Q: What is the target, and where does the binder sit?

A: The target is TATA-box-binding protein, which recognizes promoter DNA. The binder, a nanobody, is modelled against several of its strands and an adjoining acidic loop.

Q: Here is the target sequence: MKKKTPIKMDVSFKVENIVASANLKVELDLFAIATNVNNVEYEPEQFPGAVMRLKEIGTTLLLFKNGKVICSGAKSEKQIAQSIKRAAEILRKYVRKEN

And the starting nanobody: EVQLVESGGGVVQPGGSLRLSCAASGFTLDNELLYWYRQAAGIERELIASIFFENYAYYVDSVKGRFTISRDNSENTMYLQMNSLRAEDTGLYYCAKRIFGEGRGRRRGGQDNYVWGQGTLVTVSS

A model of the two together, with the target as the first chain:
């Protein structure tokens, strides 16, 4: 008579996606970014944020005028840090001066 | 190949509700900016809603508060929940994604390609 034991399962997991937010604490000129930076899409009548793809890292950033940045598609905290650092380097030329 | 297939359309009374689905194949919805459009007879397609990831949704004024865009990445499917339907919501509803060109991700729709579904018909009849 067989015991009533659960099926033995070998379980593994993999982080498929991490979403993180950051605030650059500056105002961004999204039109200038979309005009001058490769792999940026900005159509505010269709979506109010700019979408920037960081192909070398494999992440996607959502950029808002107020300096909020959402990083998606990361598989590690290292990729998040790389993405935010890279974004800050690219975007600092497009900081809008507040009145 | 990359495809989008809409479903869930039908005939409904004013004030009623429908939920549309947009099943994606050939790509995953993760990290994609996705859209719902509709087209009434004799009118150009109009944007209704857009979504990036699960939490970043945008709605045009005519549907704000009545429609909710969402997605389920495990099902590779986007949804449009339509409540408080009106006769003027009648039309053919399309889901779409934009195809980024080679290094040309910026700006206006005239040069960009979209992947469209075939549409699902919604009729709100009094």
């Amino acid at each position: 008579m067989k015991k009533k034991t659960p099926i033995k399962m070998d379980v593994s997991f993999k982080v498929e996606n991490i979403v993180a937010s950051a605030n650059l604490k500056v105002e961004l000129d999204l039109f200038a970014i979309a005009t001058n930076v490769n792999n940026v899409e900005y159509e505010p009548e269709q979506f109010p944020g700019a979408v920037m793809r960081l192909k070398e890292i494999g992440t996607t950033l959502l950029l808002f005028k107020n300096g909020k940045v959402i990083c998606s598609g990361a598989k590690s905290e290292k990729q998040i840090a790389q993405s935010i650092k890279r974004a800050a380097e690219i975007l600092r030329k497009y900081v809008r001066k507040e009145n | 190949e990359v495809q989008l297939v809409e479903s869930g359309g039908g005939v409904v009374q004013p004030g009623g509700s429908l939920r549309l689905s947009c099943a994606a194949s050939g790509f995953t919805l993760d990290n994609e900016l996705l859209y719902w459009y509709r087209q009434a007879a004799g009118i150009e397609r109009e944007l209704i809603a857009s979504i990036f990831f699960e939490n970043y949704a945008y709605y045009v004024d005519s549907v704000k508060g009545r429609f909710t865009i969402s997605r389920d990445n495990s099902e590779n499917t986007m949804y449009l929940q339509m409540n408080s339907l009106r006769a003027e919501d009648t039309g053919l509803y399309y889901c779409a994604k934009r195809i980024f060109g080679e290094g040309r991700g910026r700006r206006r729709g005239g040069q960009d390609n979209y992947v469209w579904g075939q549409g699902t018909l919604v009729t709100v009849s009094s």

With each chain numbered sequentially, not by an antibody scheme, how are swaps judged?

A: Each trial is compared with the current lead, the best design so far. Structures and outcomes alike come from prediction, with nothing measured in an assay.

Q: The first trial is R98L in CDR3. The arginine forms salt bridges with target E41 and E43. What happens?

A: It scores below the start. Leucine rests against target V51, but both salt bridges go, as does binder S50's hydrogen bond to target Q46. Losing positive charge beside the acidic loop probably hurts.

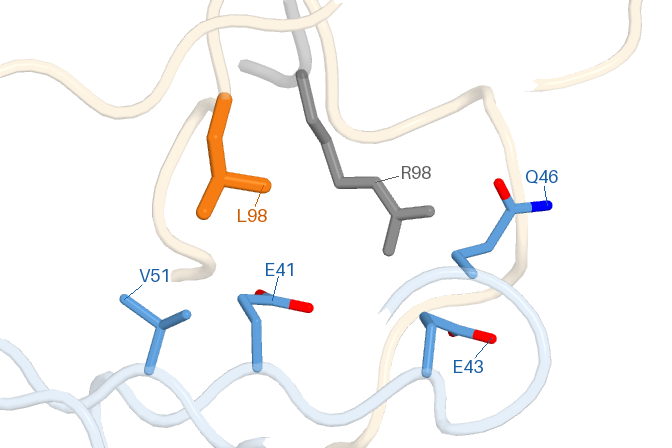
R98L is shown with target E41, E43, Q46 and V51, with the old side chain gray, the new one orange and target residues blue. Dashes in these pictures mark polar contacts in a single prediction; only those that persist from model to model count as bonds in the text.

Q: What about R108M, where the CDR3 arginine only grazes target E43?

A: Computed binding holds about level. Methionine brushes target E41 and E43, so this peripheral charge seems dispensable.

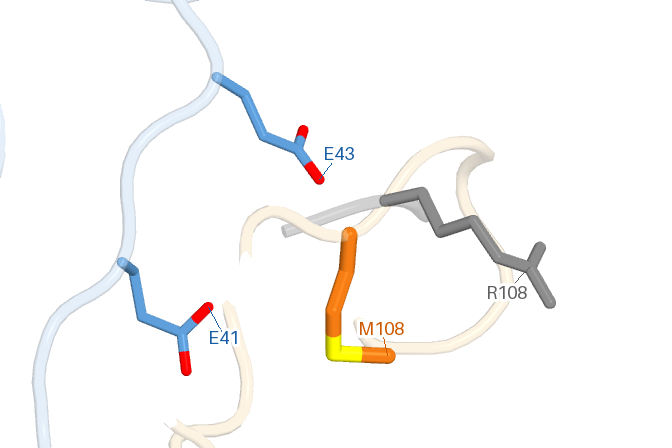
R108M is shown with target E41 and E43.

Q: In CDR2, S50 hydrogen-bonds to the backbone of target Q46. How does S50Y fare?

A: It scores far below the start. The prediction cannot place this binder reliably, so its contacts are unknown. Tyrosine may be too large for the space.

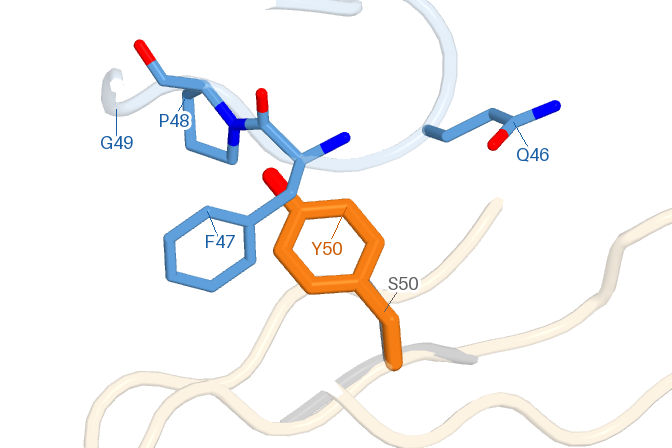
S50Y is laid onto the earlier design's pose beside target Q46, F47, P48 and G49.

Q: And I51F, at a CDR2 position with no consistent target contact?

A: The result is roughly a tie. Phenylalanine makes no lasting contact either. Binder F53 gains packing on target T60, L62 and S72 while CDR1 loses contacts with target R53 and F47, changes that may cancel.

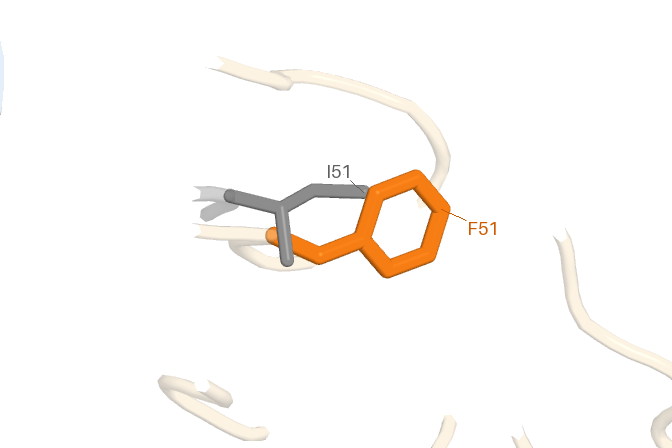
I51F is shown with no target residue near enough to draw.

Q: Y114 in CDR3 lightly touches target Q46. What does Y114R do?

A: Computed binding goes up sharply, making this the current lead. Arginine forms a salt bridge with target E43. Binder F100 also meets target V51, and binder G103 makes a backbone hydrogen bond with target N39. A positive charge likely suits the acidic loop better than a loosely engaged ring.

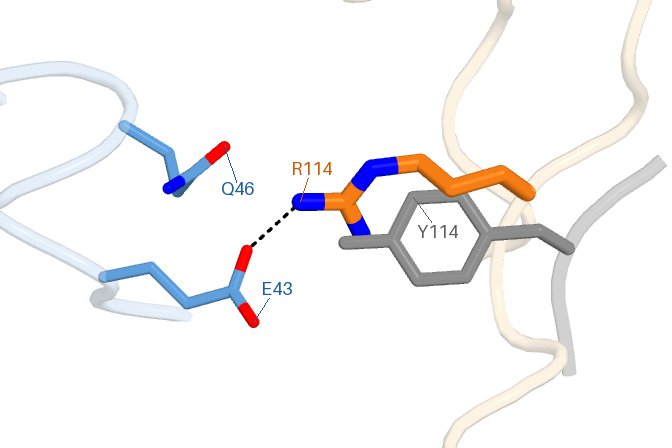
Y114R is shown with target E43 and Q46.

Q: How about R104H, where the CDR3 arginine lies against target N38?

A: It scores about even with the current lead and is not kept. Histidine lies along target T35 through N38, hydrogen-bonding to the T35 backbone and to N38. The added contacts bring no clear predicted benefit.

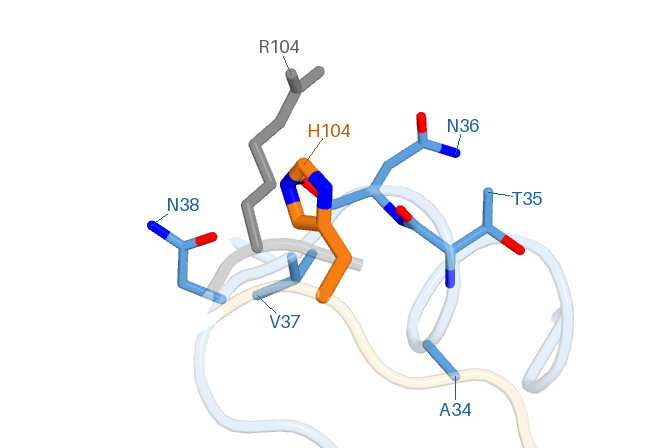
R104H is shown with target A34 through N38.

Q: R98L+I99T changes CDR3 twice. R98 pairs with target E41 and E43, while I99 has no stable contact. What is the outcome?

A: The pair scores above the current lead and replaces it. L98 sits against target E41 and V51, and T99 skims E41. R98L alone scored below the start, so perhaps binder R114 now satisfies target E43 and frees position 98 for packing. I99T could also be responsible, and the trial cannot separate them.

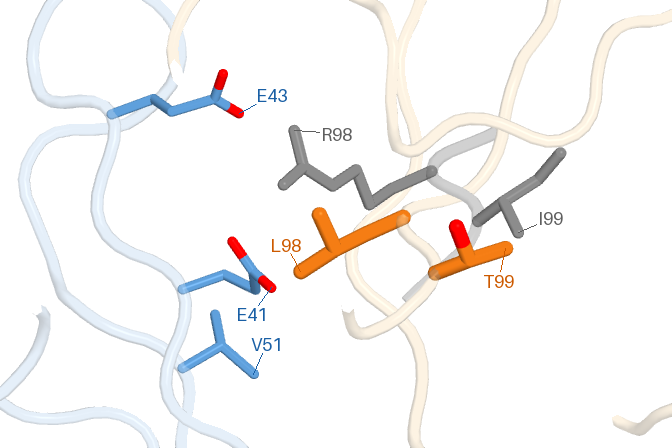
R98L+I99T is shown with target E41, E43 and V51.

Q: The ring of Y58 in CDR2 rests on target Q46, F47 and P48. What follows from Y58K?

A: Computed binding goes down. Lysine hydrogen-bonds to the backbone of target P44 and E45, which apparently cannot replace the ring's broad packing.

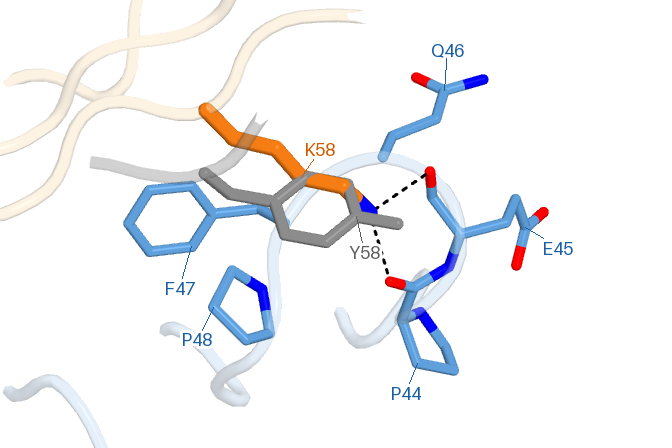
Y58K is shown with target P44 through P48.

Q: And Y58R+R107S, replacing that same ring and a CDR3 arginine with no regular target partner?

A: This scores below the current lead. R58 touches target E45 and bonds to its backbone, while S107 stays unengaged. Neither swap is isolated, but the result fits a preference for the ring at 58.

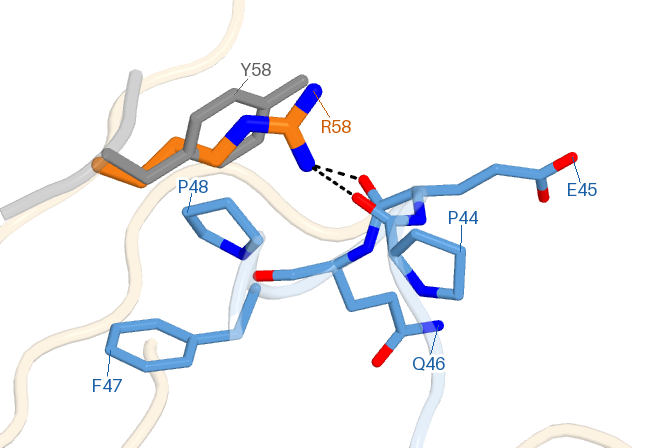
Y58R is shown with target P44 through P48.

Q: What of S50G+F100Y? S50 bonds to the target Q46 backbone, and F100 in CDR3 nestles among target N39, V40, E41, V51 and R53.

A: Computed binding goes down steeply, and no dependable pose emerges. Removing the serine hydroxyl, adding one to the ring, or both could be the cause.

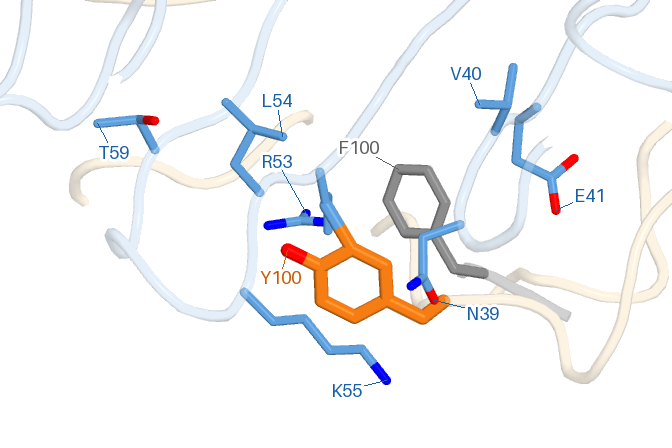
F100Y is shown with target N39, V40, E41, R53, L54, K55 and T59.

Q: T99 in CDR3 just reaches target E41. How does T99V compare?

A: There is little difference, so threonine stays. Valine also grazes E41, suggesting that the threonine hydroxyl matters little.

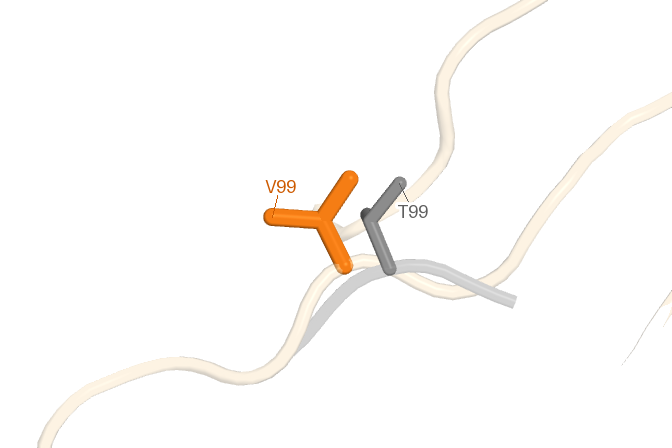
T99V is shown with no target residue close enough to include.

Q: And G101L, where the CDR3 glycine's backbone hydrogen-bonds to target E41?

A: It scores level with the current lead. Leucine only brushes target N39 and E41, so that hydrogen bond seems expendable.

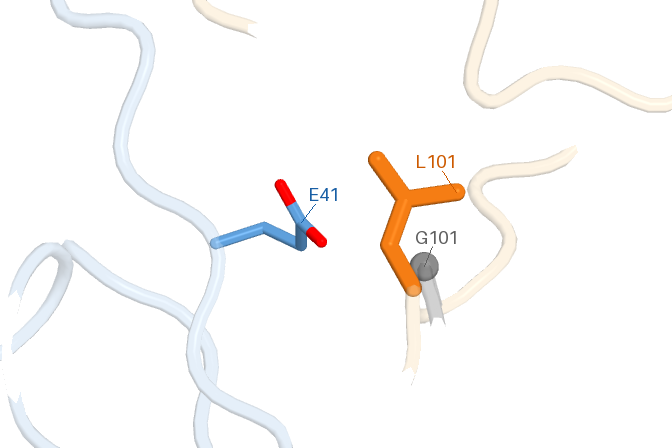
G101L is shown with target E41.

Q: What does F100Y do alone, at the ring lying among target N39, V40, E41, V51 and R53?

A: Computed binding goes down. Tyrosine keeps those contacts except V40, and binder N31 loses its backbone hydrogen bond to target R53. The added hydroxyl probably fits poorly. The larger fall with S50G+F100Y suggests that S50G added its own cost there.

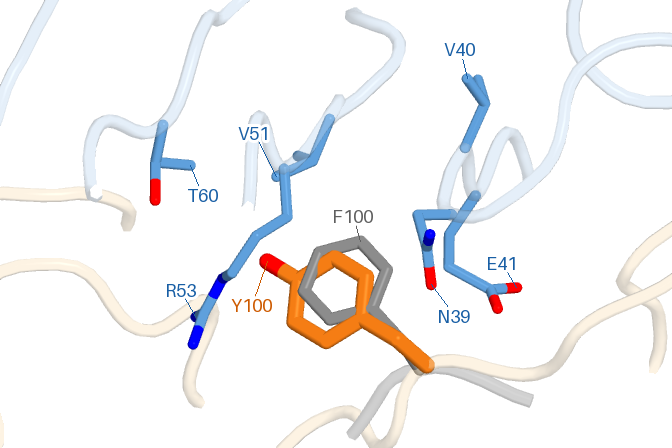
F100Y is shown with target N39, V40, E41, V51, R53 and T60.

Q: In CDR1, the backbone of D30 hydrogen-bonds to target S72. What about D30Q?

A: The comparison is essentially flat, and aspartate remains. Glutamine leans on target N17 instead, possibly an even trade.

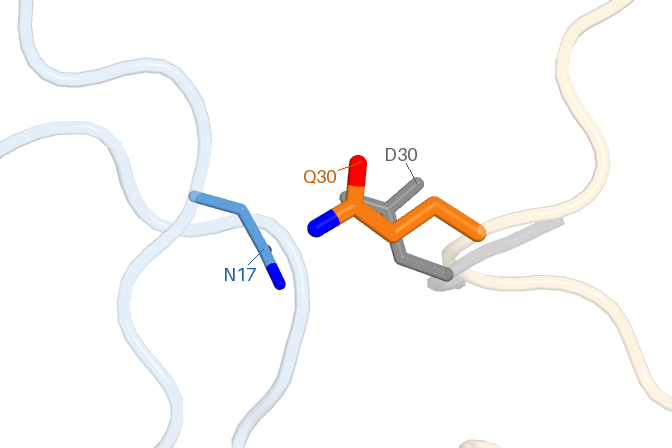
D30Q is shown with target N17.

Q: Binder F53 in CDR2 sits against target V19. What happens with F53G?

A: It scores above the current lead and is carried forward. Glycine makes no persistent contact, so the contacts do not explain the gain. Removing the bulky ring might let CDR2 settle more comfortably.

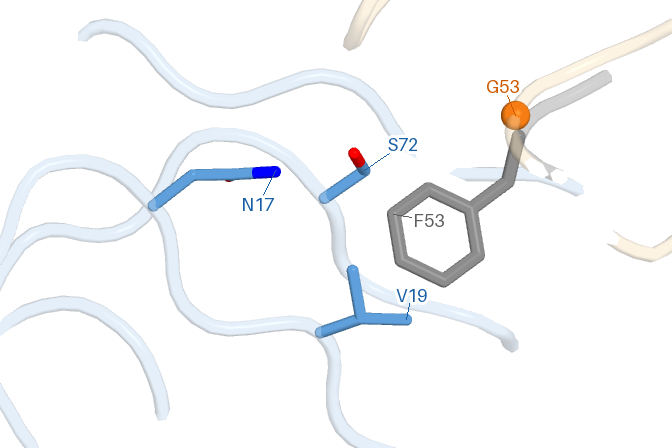
F53G is shown with target N17, V19 and S72.

Q: How does S50M fare, replacing the CDR2 serine bonded to the target Q46 backbone?

A: It falls far below the current lead. Methionine presses against target F47, the binder shifts, and binder N31 loses hydrogen bonds to target R53, S72 and G73. Together with the tyrosine and glycine variants, this suggests that position 50 needs both small size and a hydrogen-bonding group.

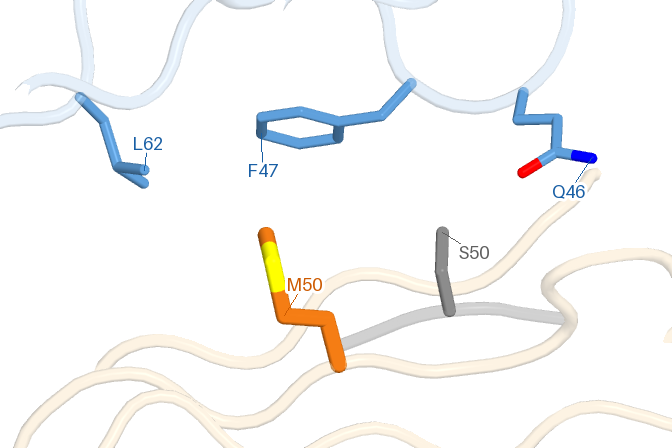
S50M is shown with target Q46, F47 and L62.

Q: Which design ranks highest overall?

A: The one carrying F53G+R98L+I99T+Y114R, which scores far above the start and has a confidently predicted interface. Its sequence is: EVQLVESGGGVVQPGGSLRLSCAASGFTLDNELLYWYRQAAGIERELIASIFGENYAYYVDSVKGRFTISRDNSENTMYLQMNSLRAEDTGLYYCAKLTFGEGRGRRRGGQDNRVWGQGTLVTVSS

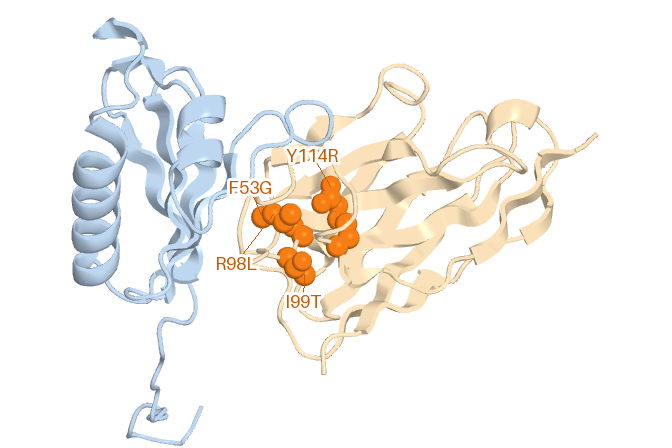
The whole final complex is shown with the target pale blue, the binder pale orange and side chains that differ from the start as orange spheres.

Q: What does this target want from a binder?

A: The predictions favor aromatic packing around target F47, supplied by binder Y58 along with F52 and Y56, though those last two are untested. They favor serine at binder 50 for the target Q46 backbone, and phenylalanine at 100 for the patch around target V40 and V51. Arginine at 114 pairs with target E43, and with it present, leucine at 98 together with threonine at 99 is preferred. Glycine beats phenylalanine at binder 53. Binder N31 and E32, also untested, provide polar contacts to target R53.

The predictions disfavor bulk at binder 50, a long positive side chain at 58, tyrosine at 100, and R98L alone while nothing else pairs with target E43. The single swaps at binder 30, 51, 99, 101, 104 and 108 leave computed binding about where it was, even when they add contacts.